User: The target is a nucleotide-binding universal stress protein of the UspA family, from Eubacteriales: MKHLLIPIDGSECSIQAVTAIKQIFPPSHADVTLLTVREDVDSNSTVILNQMIKDTMPVLDKAASLLLEYNVNKVVDFGIAGNTILRYAKQHNIDIIIITKRTHSALSVFLGSVAVHLVKYGHCPVIVLPENHYEL

The starting binder is a nanobody: EVQLVESGGGLVQAGESLRLSCAASGSTFGIEVMGWYRQPPGKQREGVAAITSGGITDYAESVKGRFAISKANAKNTVYLQMNSLRPEDTAVYYCKVWKGWDEYWGQGTQVTVSS

In silico complex, binder last:
Amino acid sequence: MKHLLIPIDGSECSIQAVTAIKQIFPPSHADVTLLTVREDVDSNSTVILNQMIKDTMPVLDKAASLLLEYNVNKVVDFGIAGNTILRYAKQHNIDIIIITKRTHSALSVFLGSVAVHLVKYGHCPVIVLPENHYEL
Amino acid sequence: EVQLVESGGGLVQAGESLRLSCAASGSTFGIEVMGWYRQPPGKQREGVAAITSGGITDYAESVKGRFAISKANAKNTVYLQMNSLRPEDTAVYYCKVWKGWDEYWGQGTQVTVSS
């Protein structure tokens, strides 16, 4: 059983990563954690953080709607995205992190800053999937 | 603001078929995923099927091979064709759509499958 981590930022690219893993990992061989990291935290108030979790959950539910055969854990966390993803992966014994190439809003062939960070500092395998916007 | 209008529920016998429809109206540009959920009597709501704007589909194992989700090309309408219905398919069926960071639910339509 492989424990997969898929960071979700709500973009079409991160949703495409979700659909692509079904061709690589059968439901009997993988559990999936979908993680969104909110970097826009301006308070440590429990009330505010809980509201941000509620506001973010539809993005995770959207990704989970395409993984109905899998055991899926949906997580909202806070901090700097690359660091938070790696901390989560280590603390929860994630076997593989799965991401897409992600750039700014413009078309690009370059890796996004989160992907570069994960490749540079990651301690577990990272699978980087190509962008394919017309499949969503 | 997205409005969802569901139709097609009813009472049928086991083995029969039923087709649900859900039409999305209002601010529909940017809808990325449309799907169906159901809530059986006394149980939690569960996912049934989903379809992306590009036509990629996914199904719960319990309905795979019997149910088919599809979209109308010209509009934001999703269908659920339910074949070989069983009494355990009895539930309130809900349409759900995702647009960006927002989710929208329909009001639900009852499907009852008698043995």
């Amino acid at each position: 059983m492989k424990h997969l981590l898929i960071p979700i930022d709500g973009s079409e690219c991160s949703i495409q990563a979700v659909t692509a893993i079904k061709q690589i990992f059968p439901p009997s061989h993988a559990d999936v954690t979908l993680l969104t990291v909110r970097e826009d935290v301006d308070s440590n108030s429990t009330v505010i953080l809980n509201q941000m979790i509620k506001d973010t959950m539809p993005v995770l539910d959207k990704a989970a709607s395409l993984l109905l055969e899998y055991n899926v854990n949906k997580v909202v966390d806070f901090g700097i995205a690359g660091n938070t993803i790696l901390r989560y992966a280590k603390q929860h014994n994630i076997d593989i992190i799965i991401i897409t190439k992600r750039t700014h809003s413009a078309l690009s062939v370059f890796l996004g800053s989160v992907a570069v960070h994960l490749v540079k500092y990651g301690h577990c395998p990272v699978i980087v999937l190509p962008e394919n916007h017309y499949e969503l | 603001e997205v409005q969802l209008v569901e139709s097609g529920g009813g009472l049928v016998q086991a083995g029969e078929s039923l087709r649900l429809s859900c039409a999305a109206s209002g601010s529909t540009f940017g809808i990325e995923v449309m799907g169906w959920y159901r809530q059986p009597p006394g149980k939690q709501r569960e996912g049934v099927a989903a379809i992306t704007s590009g036509g990629i589909t996914d199904y719960a194992e319990s309905v795979k091979g019997r149910f088919a989700i599809s979209k109308a090309n010209a509009k934001n309408t999703v269908y659920l064709q339910m074949n070989s219905l069983r009494p355990e398919d009895t539930a309130v069926y809900y349409c759900k759509v995702w647009k960006g960071w927002d989710e929208y639910w329909g009001q639900g339509t009852q499907v009852t499958v008698s043995s």

Where does it sit?

Expert: On a mostly helical surface that includes target T19, K22, V59, K62 and L66, plus loop residues L67 to E69 and L136. Numbering is sequential along each chain. All structures and outcomes here are computed predictions, not assay results.

User: The first trial combines I56V and D58S in CDR2. Binder I56 touches target T19, while D58 pairs with target K22 but lies near acidic E69. Tighter, looser or the same?

Expert: Tighter, by prediction, so this becomes the working design. V56 still touches T19, and S58 hydrogen-bonds to target E69 and the backbone of L66 and L68. Relief of charge repulsion may outweigh the lost salt bridges, though neither replacement is isolated.

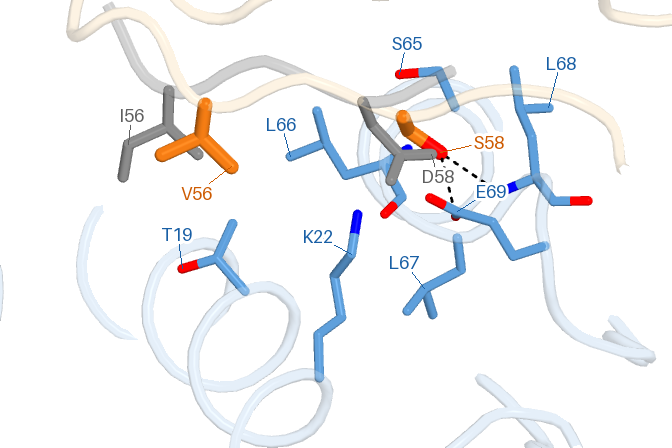
I56V and D58S near target T19, K22 and E69, with old side chains gray, new ones orange and target residues blue. The close-ups each come from a single predicted structure, whose polar contacts are dashed; the text counts only contacts that most of the models share.

User: S58Q lengthens that serine, which nestles against target L66 and L68. Which version binds more strongly?

Expert: The working design, by a wide predicted margin. The variant has no reliable pose; glutamine may be too long to reproduce serine's bonds.

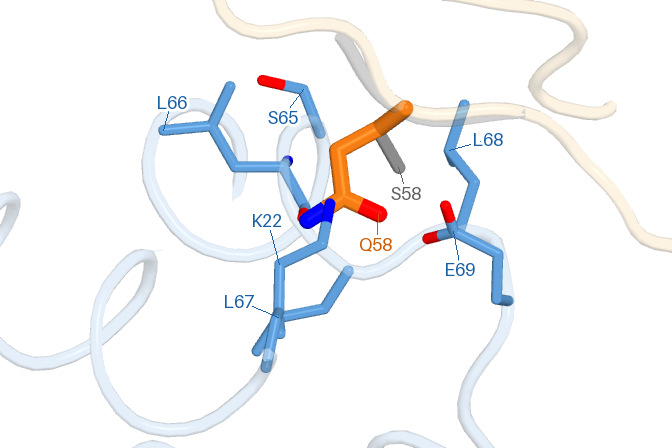
S58Q overlaid on the earlier pose, near target L66 to E69.

User: Does E32S, replacing the CDR1 glutamate that pairs with target K62, make the binder stickier?

Expert: No, it is predicted to be less sticky. Serine hydrogen-bonds to K62, probably a poor substitute for charge attraction.

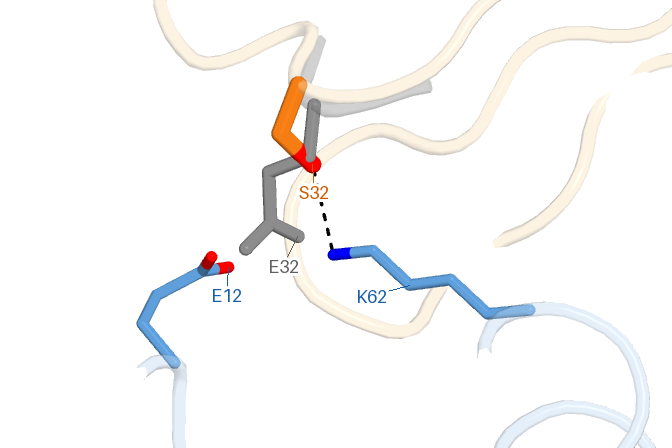
E32S beside target E12 and K62.

User: Take E32D, S58D and E103D. The old residues touch target K62, the L68 loop and, from CDR3, P58. Will binding be worse?

Expert: Yes, far worse in the prediction, with no dependable pose. Returning an acid beside target E69 is a plausible cause, but the others could contribute.

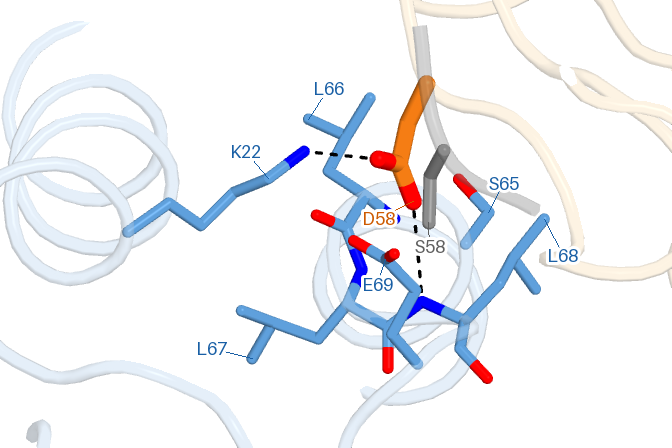
S58D near target K22 and E69.

User: V56I, T57I and S58D alter CDR2 residues touching target T19, K22 and the L68 loop. Your verdict?

Expert: Much looser, as modelled. I56 shifts to target E135 and L136, and I57 loses the backbone hydrogen bond to target K22. D58 pairs with that lysine but again faces E69, suggesting repulsion.

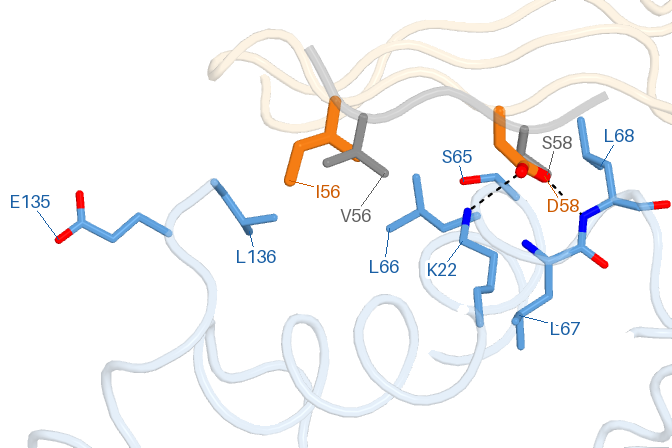
S58D and V56I with target K22, L68, E135 and L136.

User: V56L and S58Y change the contacts with target T19 and the loop, while W98E replaces a CDR3 tryptophan lying against target D61, K62 and S65. How does this rank?

Expert: The working design is predicted to bind far more strongly. The variant cannot be placed reliably. Tyrosine may crowd the loop, and glutamate trades a broad ring for a charge near acidic D61.

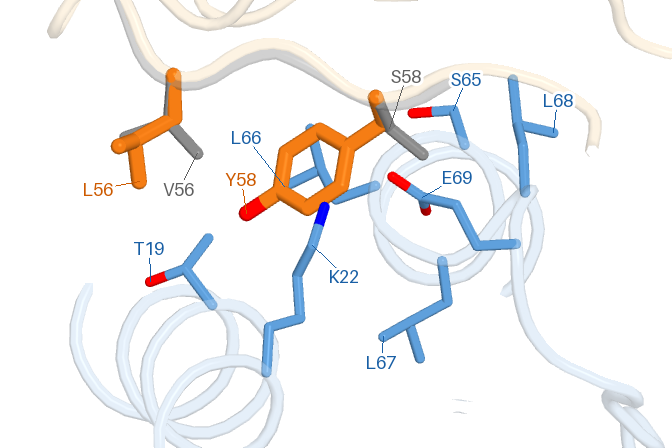
S58Y and V56L overlaid on the earlier pose, near target T19 and L68.

User: S58A removes the loop-binding hydroxyl, and G100I replaces a CDR3 glycine whose backbone bonds to target K62. Stickier?

Expert: No, computed to be far less sticky, without a trustworthy pose. Lost hydrogen bonds, added bulk or both could be responsible.

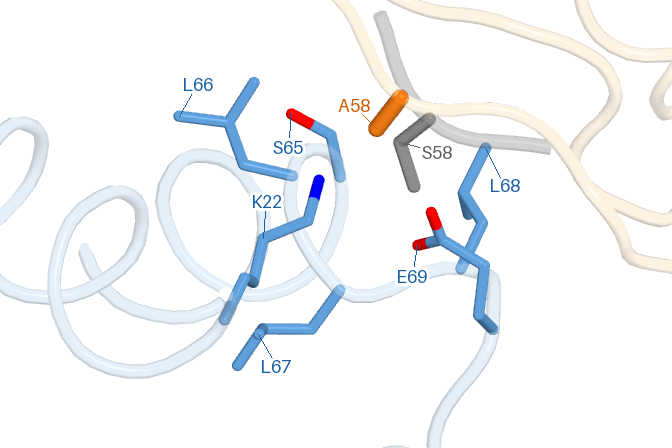
S58A beside target L66 to E69.

User: Consider E32D, T52S and E103S. Binder E32 pairs with target K62, T52 in CDR2 touches target L66, and E103 rests on target P58 near D61. Is binding worse?

Expert: No, it is predicted to be better, and all three carry forward. D32 keeps the salt bridge, though near target E12; S52 still touches L66; S103 makes no lasting contact. Removing an acid near D61 may help, but no replacement can take sole credit.

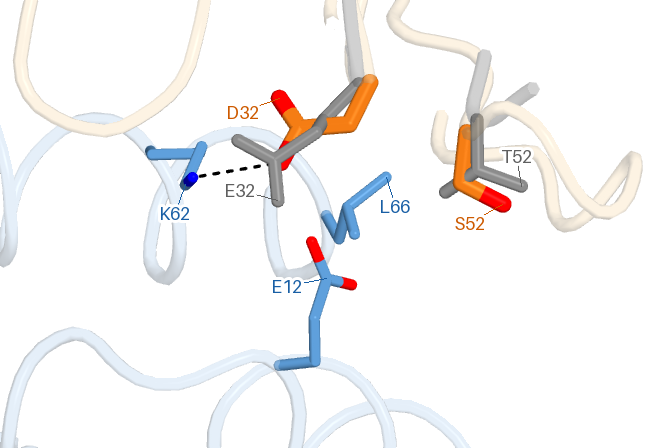
E32D and T52S with target E12, K62 and L66.

User: What is the verdict on V33G, S52R and Y59L? Binder V33 touches target K62 and L66, S52 also touches L66, and Y59's backbone bonds to target E69.

Expert: Much looser in the model, with a different pose. G33 loses steady contact, L59 only grazes target L68, and R52 reaches target L68 to N71. Lost packing and arginine's bulk may displace the binder.

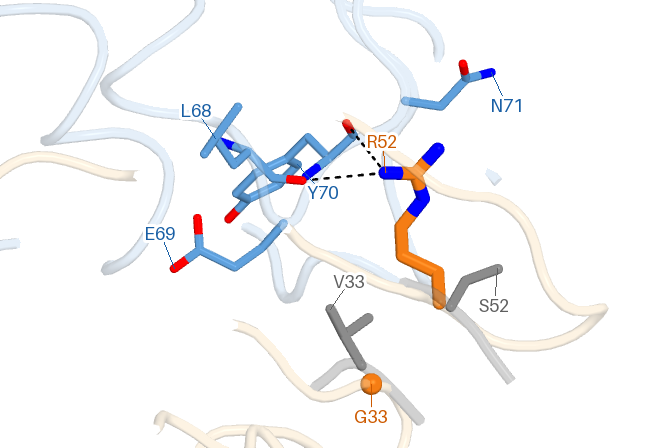
S52R and V33G near target L68 to N71, with the old binder overlaid on the new pose.

User: S52T and V56I enlarge residues touching target L66, and T19 and K22, respectively. Which design is stronger?

Expert: Neither; their predicted binding is about equal, so the working design stays. T52 also reaches target L136, I56 keeps T19, and binder T57's backbone bonds to K22. There seems to be room for the extra carbons.

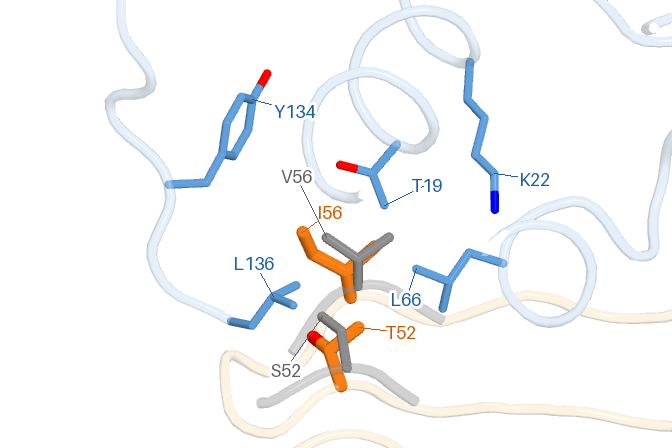
S52T and V56I with target T19, K22, L66 and L136.

User: V33Y, S58A and Y59T alter the valine against target K62 and L66 and the residues bonding to the E69 loop. Does that add stickiness?

Expert: No, predicted binding falls sharply, and no convincing pose emerges. The missing serine hydroxyl or a crowded tyrosine might explain it.

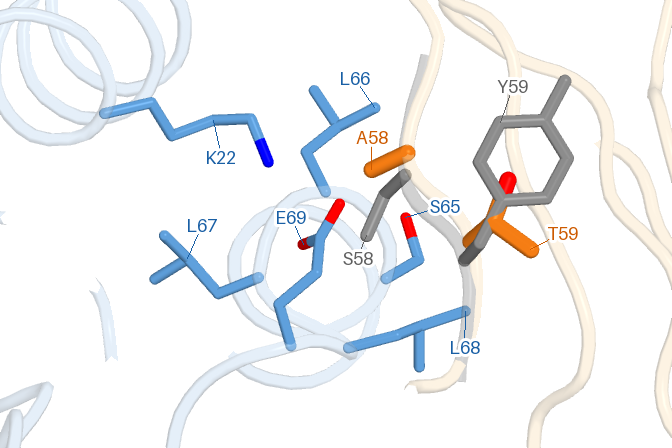
S58A and Y59T overlaid on the earlier pose, near target L66 to E69.

User: W101L replaces a CDR3 tryptophan that touches target G10 and V59 and hydrogen-bonds to G10's backbone. Will it bind worse?

Expert: No, better by prediction, and it joins the working design. Leucine keeps only V59, while binder T57 regains its bond to target K22 and some packing by binder V33 and A50 disappears. A smaller side chain may let the binder settle better, but the contacts don't clearly explain the gain.

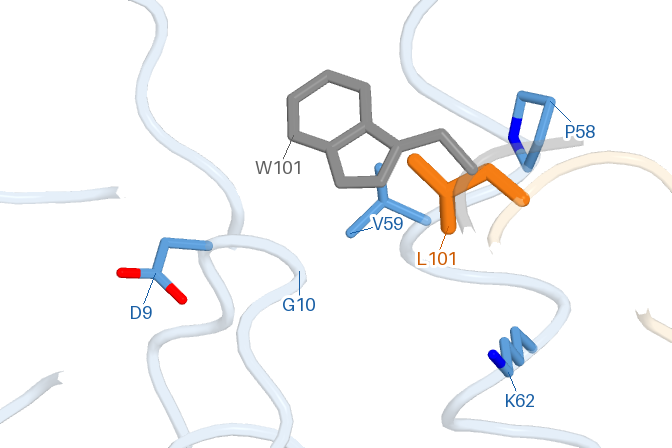
W101L near target G10 and V59.

User: Now D32F, S53F and S58I. Binder D32 pairs with target K62, S53 brushes target L136, and S58 holds the loop. Tighter or looser?

Expert: Far looser, as computed, with no reliable placement. Larger hydrophobic side chains cannot supply the salt bridge or hydroxyl bonds, which probably matters.

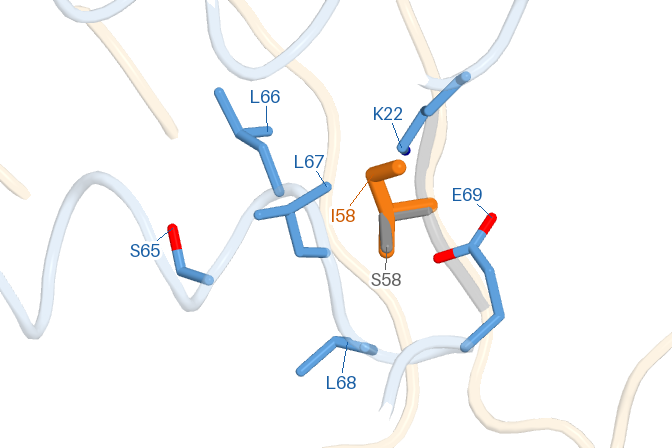
S58I overlaid on the earlier pose, near target L66 to E69.

User: Rank S52T with S58D against the working design, whose serines touch target L66 and L136, and the L68 loop.

Expert: The working design is expected to bind far more strongly. T52 keeps L66. Binder D58 and K64 form salt bridges with target K22 and E69, but binder D58 and E61 both sit near E69's negative charge. Threonine was tolerated earlier, so aspartate is the likelier cause.

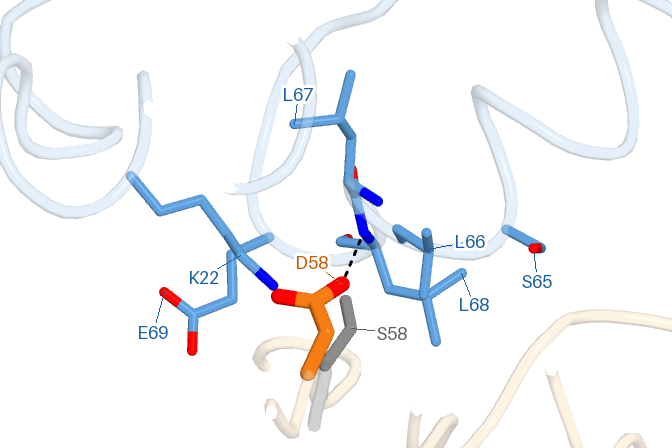
S58D with target K22, L68 and E69.

User: T57E and S58Q replace the residues hydrogen-bonding to target K22 and the loop. Any stickier?

Expert: No, much less sticky in the prediction. E57 has no stable contact, and Q58 bonds to K22 instead of the loop. Binder Y59 also loses its bond to target E69, suggesting the grip on the loop has slipped.

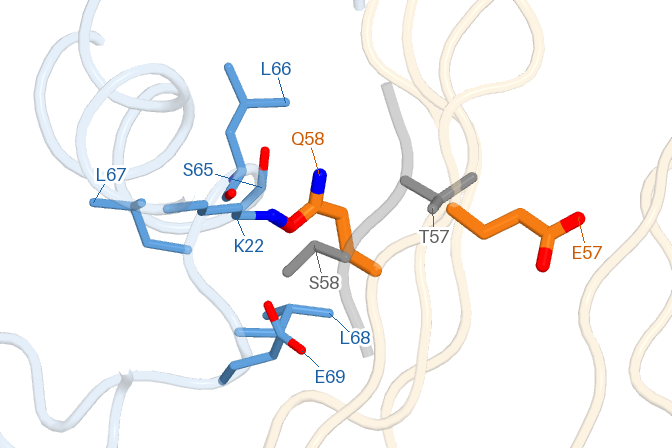
T57E and S58Q near target K22, L66 and L68.

User: S58G removes the side chain that bonds to target L66, L68 and E69. Your verdict?

Expert: Far looser, by prediction. Glycine only skims those residues, so smallness alone seems insufficient.

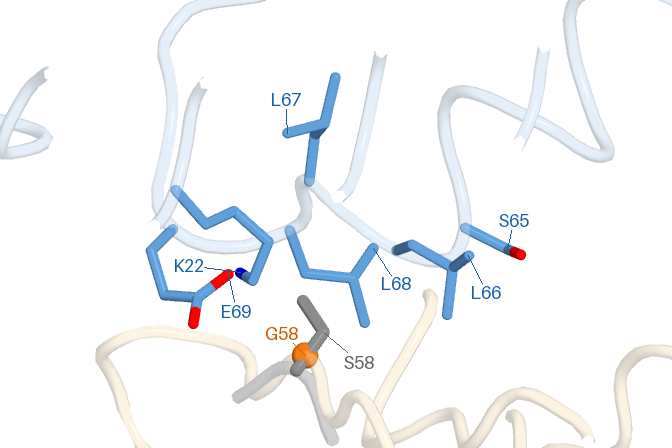
S58G beside target L66 to E69.

User: Which design is best overall, and what does this target want?

Expert: The best carries E32D, T52S, I56V, D58S, W101L and E103S, and is predicted to bind far better than the start, with a confidently modelled interface: EVQLVESGGGLVQAGESLRLSCAASGSTFGIDVMGWYRQPPGKQREGVAAISSGGVTSYAESVKGRFAISKANAKNTVYLQMNSLRPEDTAVYYCKVWKGLDSYWGQGTQVTVSS

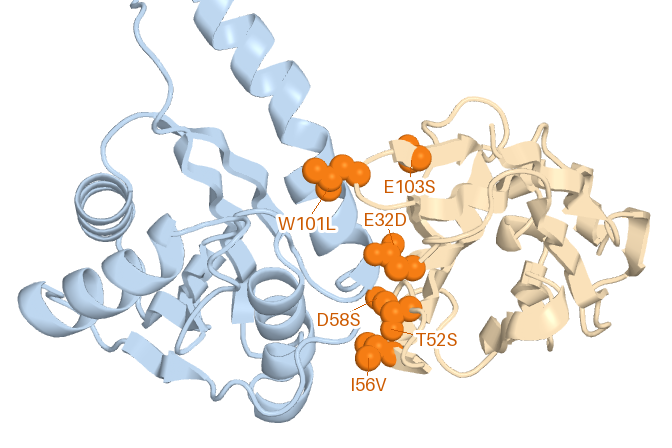
The final complex, target pale blue and binder pale orange, with side chains that differ from the start as orange spheres.

The predictions most clearly favor serine at binder position 58, apparently because it is small and offers an uncharged hydroxyl to target L66, L68 and E69. Around it, the backbones of binder G54, T57 and Y59 bond to target L136, K22 and E69.

They also favor an acid at binder 32 for target K62, compact residues at 33 and 52 against target L66, valine or isoleucine at 56 against target T19, and leucine over tryptophan at 101 against target V59. Binder W98 and G100 hold the helix around target K62, though neither is tested alone.

They disfavor enlarging position 58, removing its hydroxyl or losing the charge at 32. An acid beside target E69 also looks best avoided, even when it gains a salt bridge.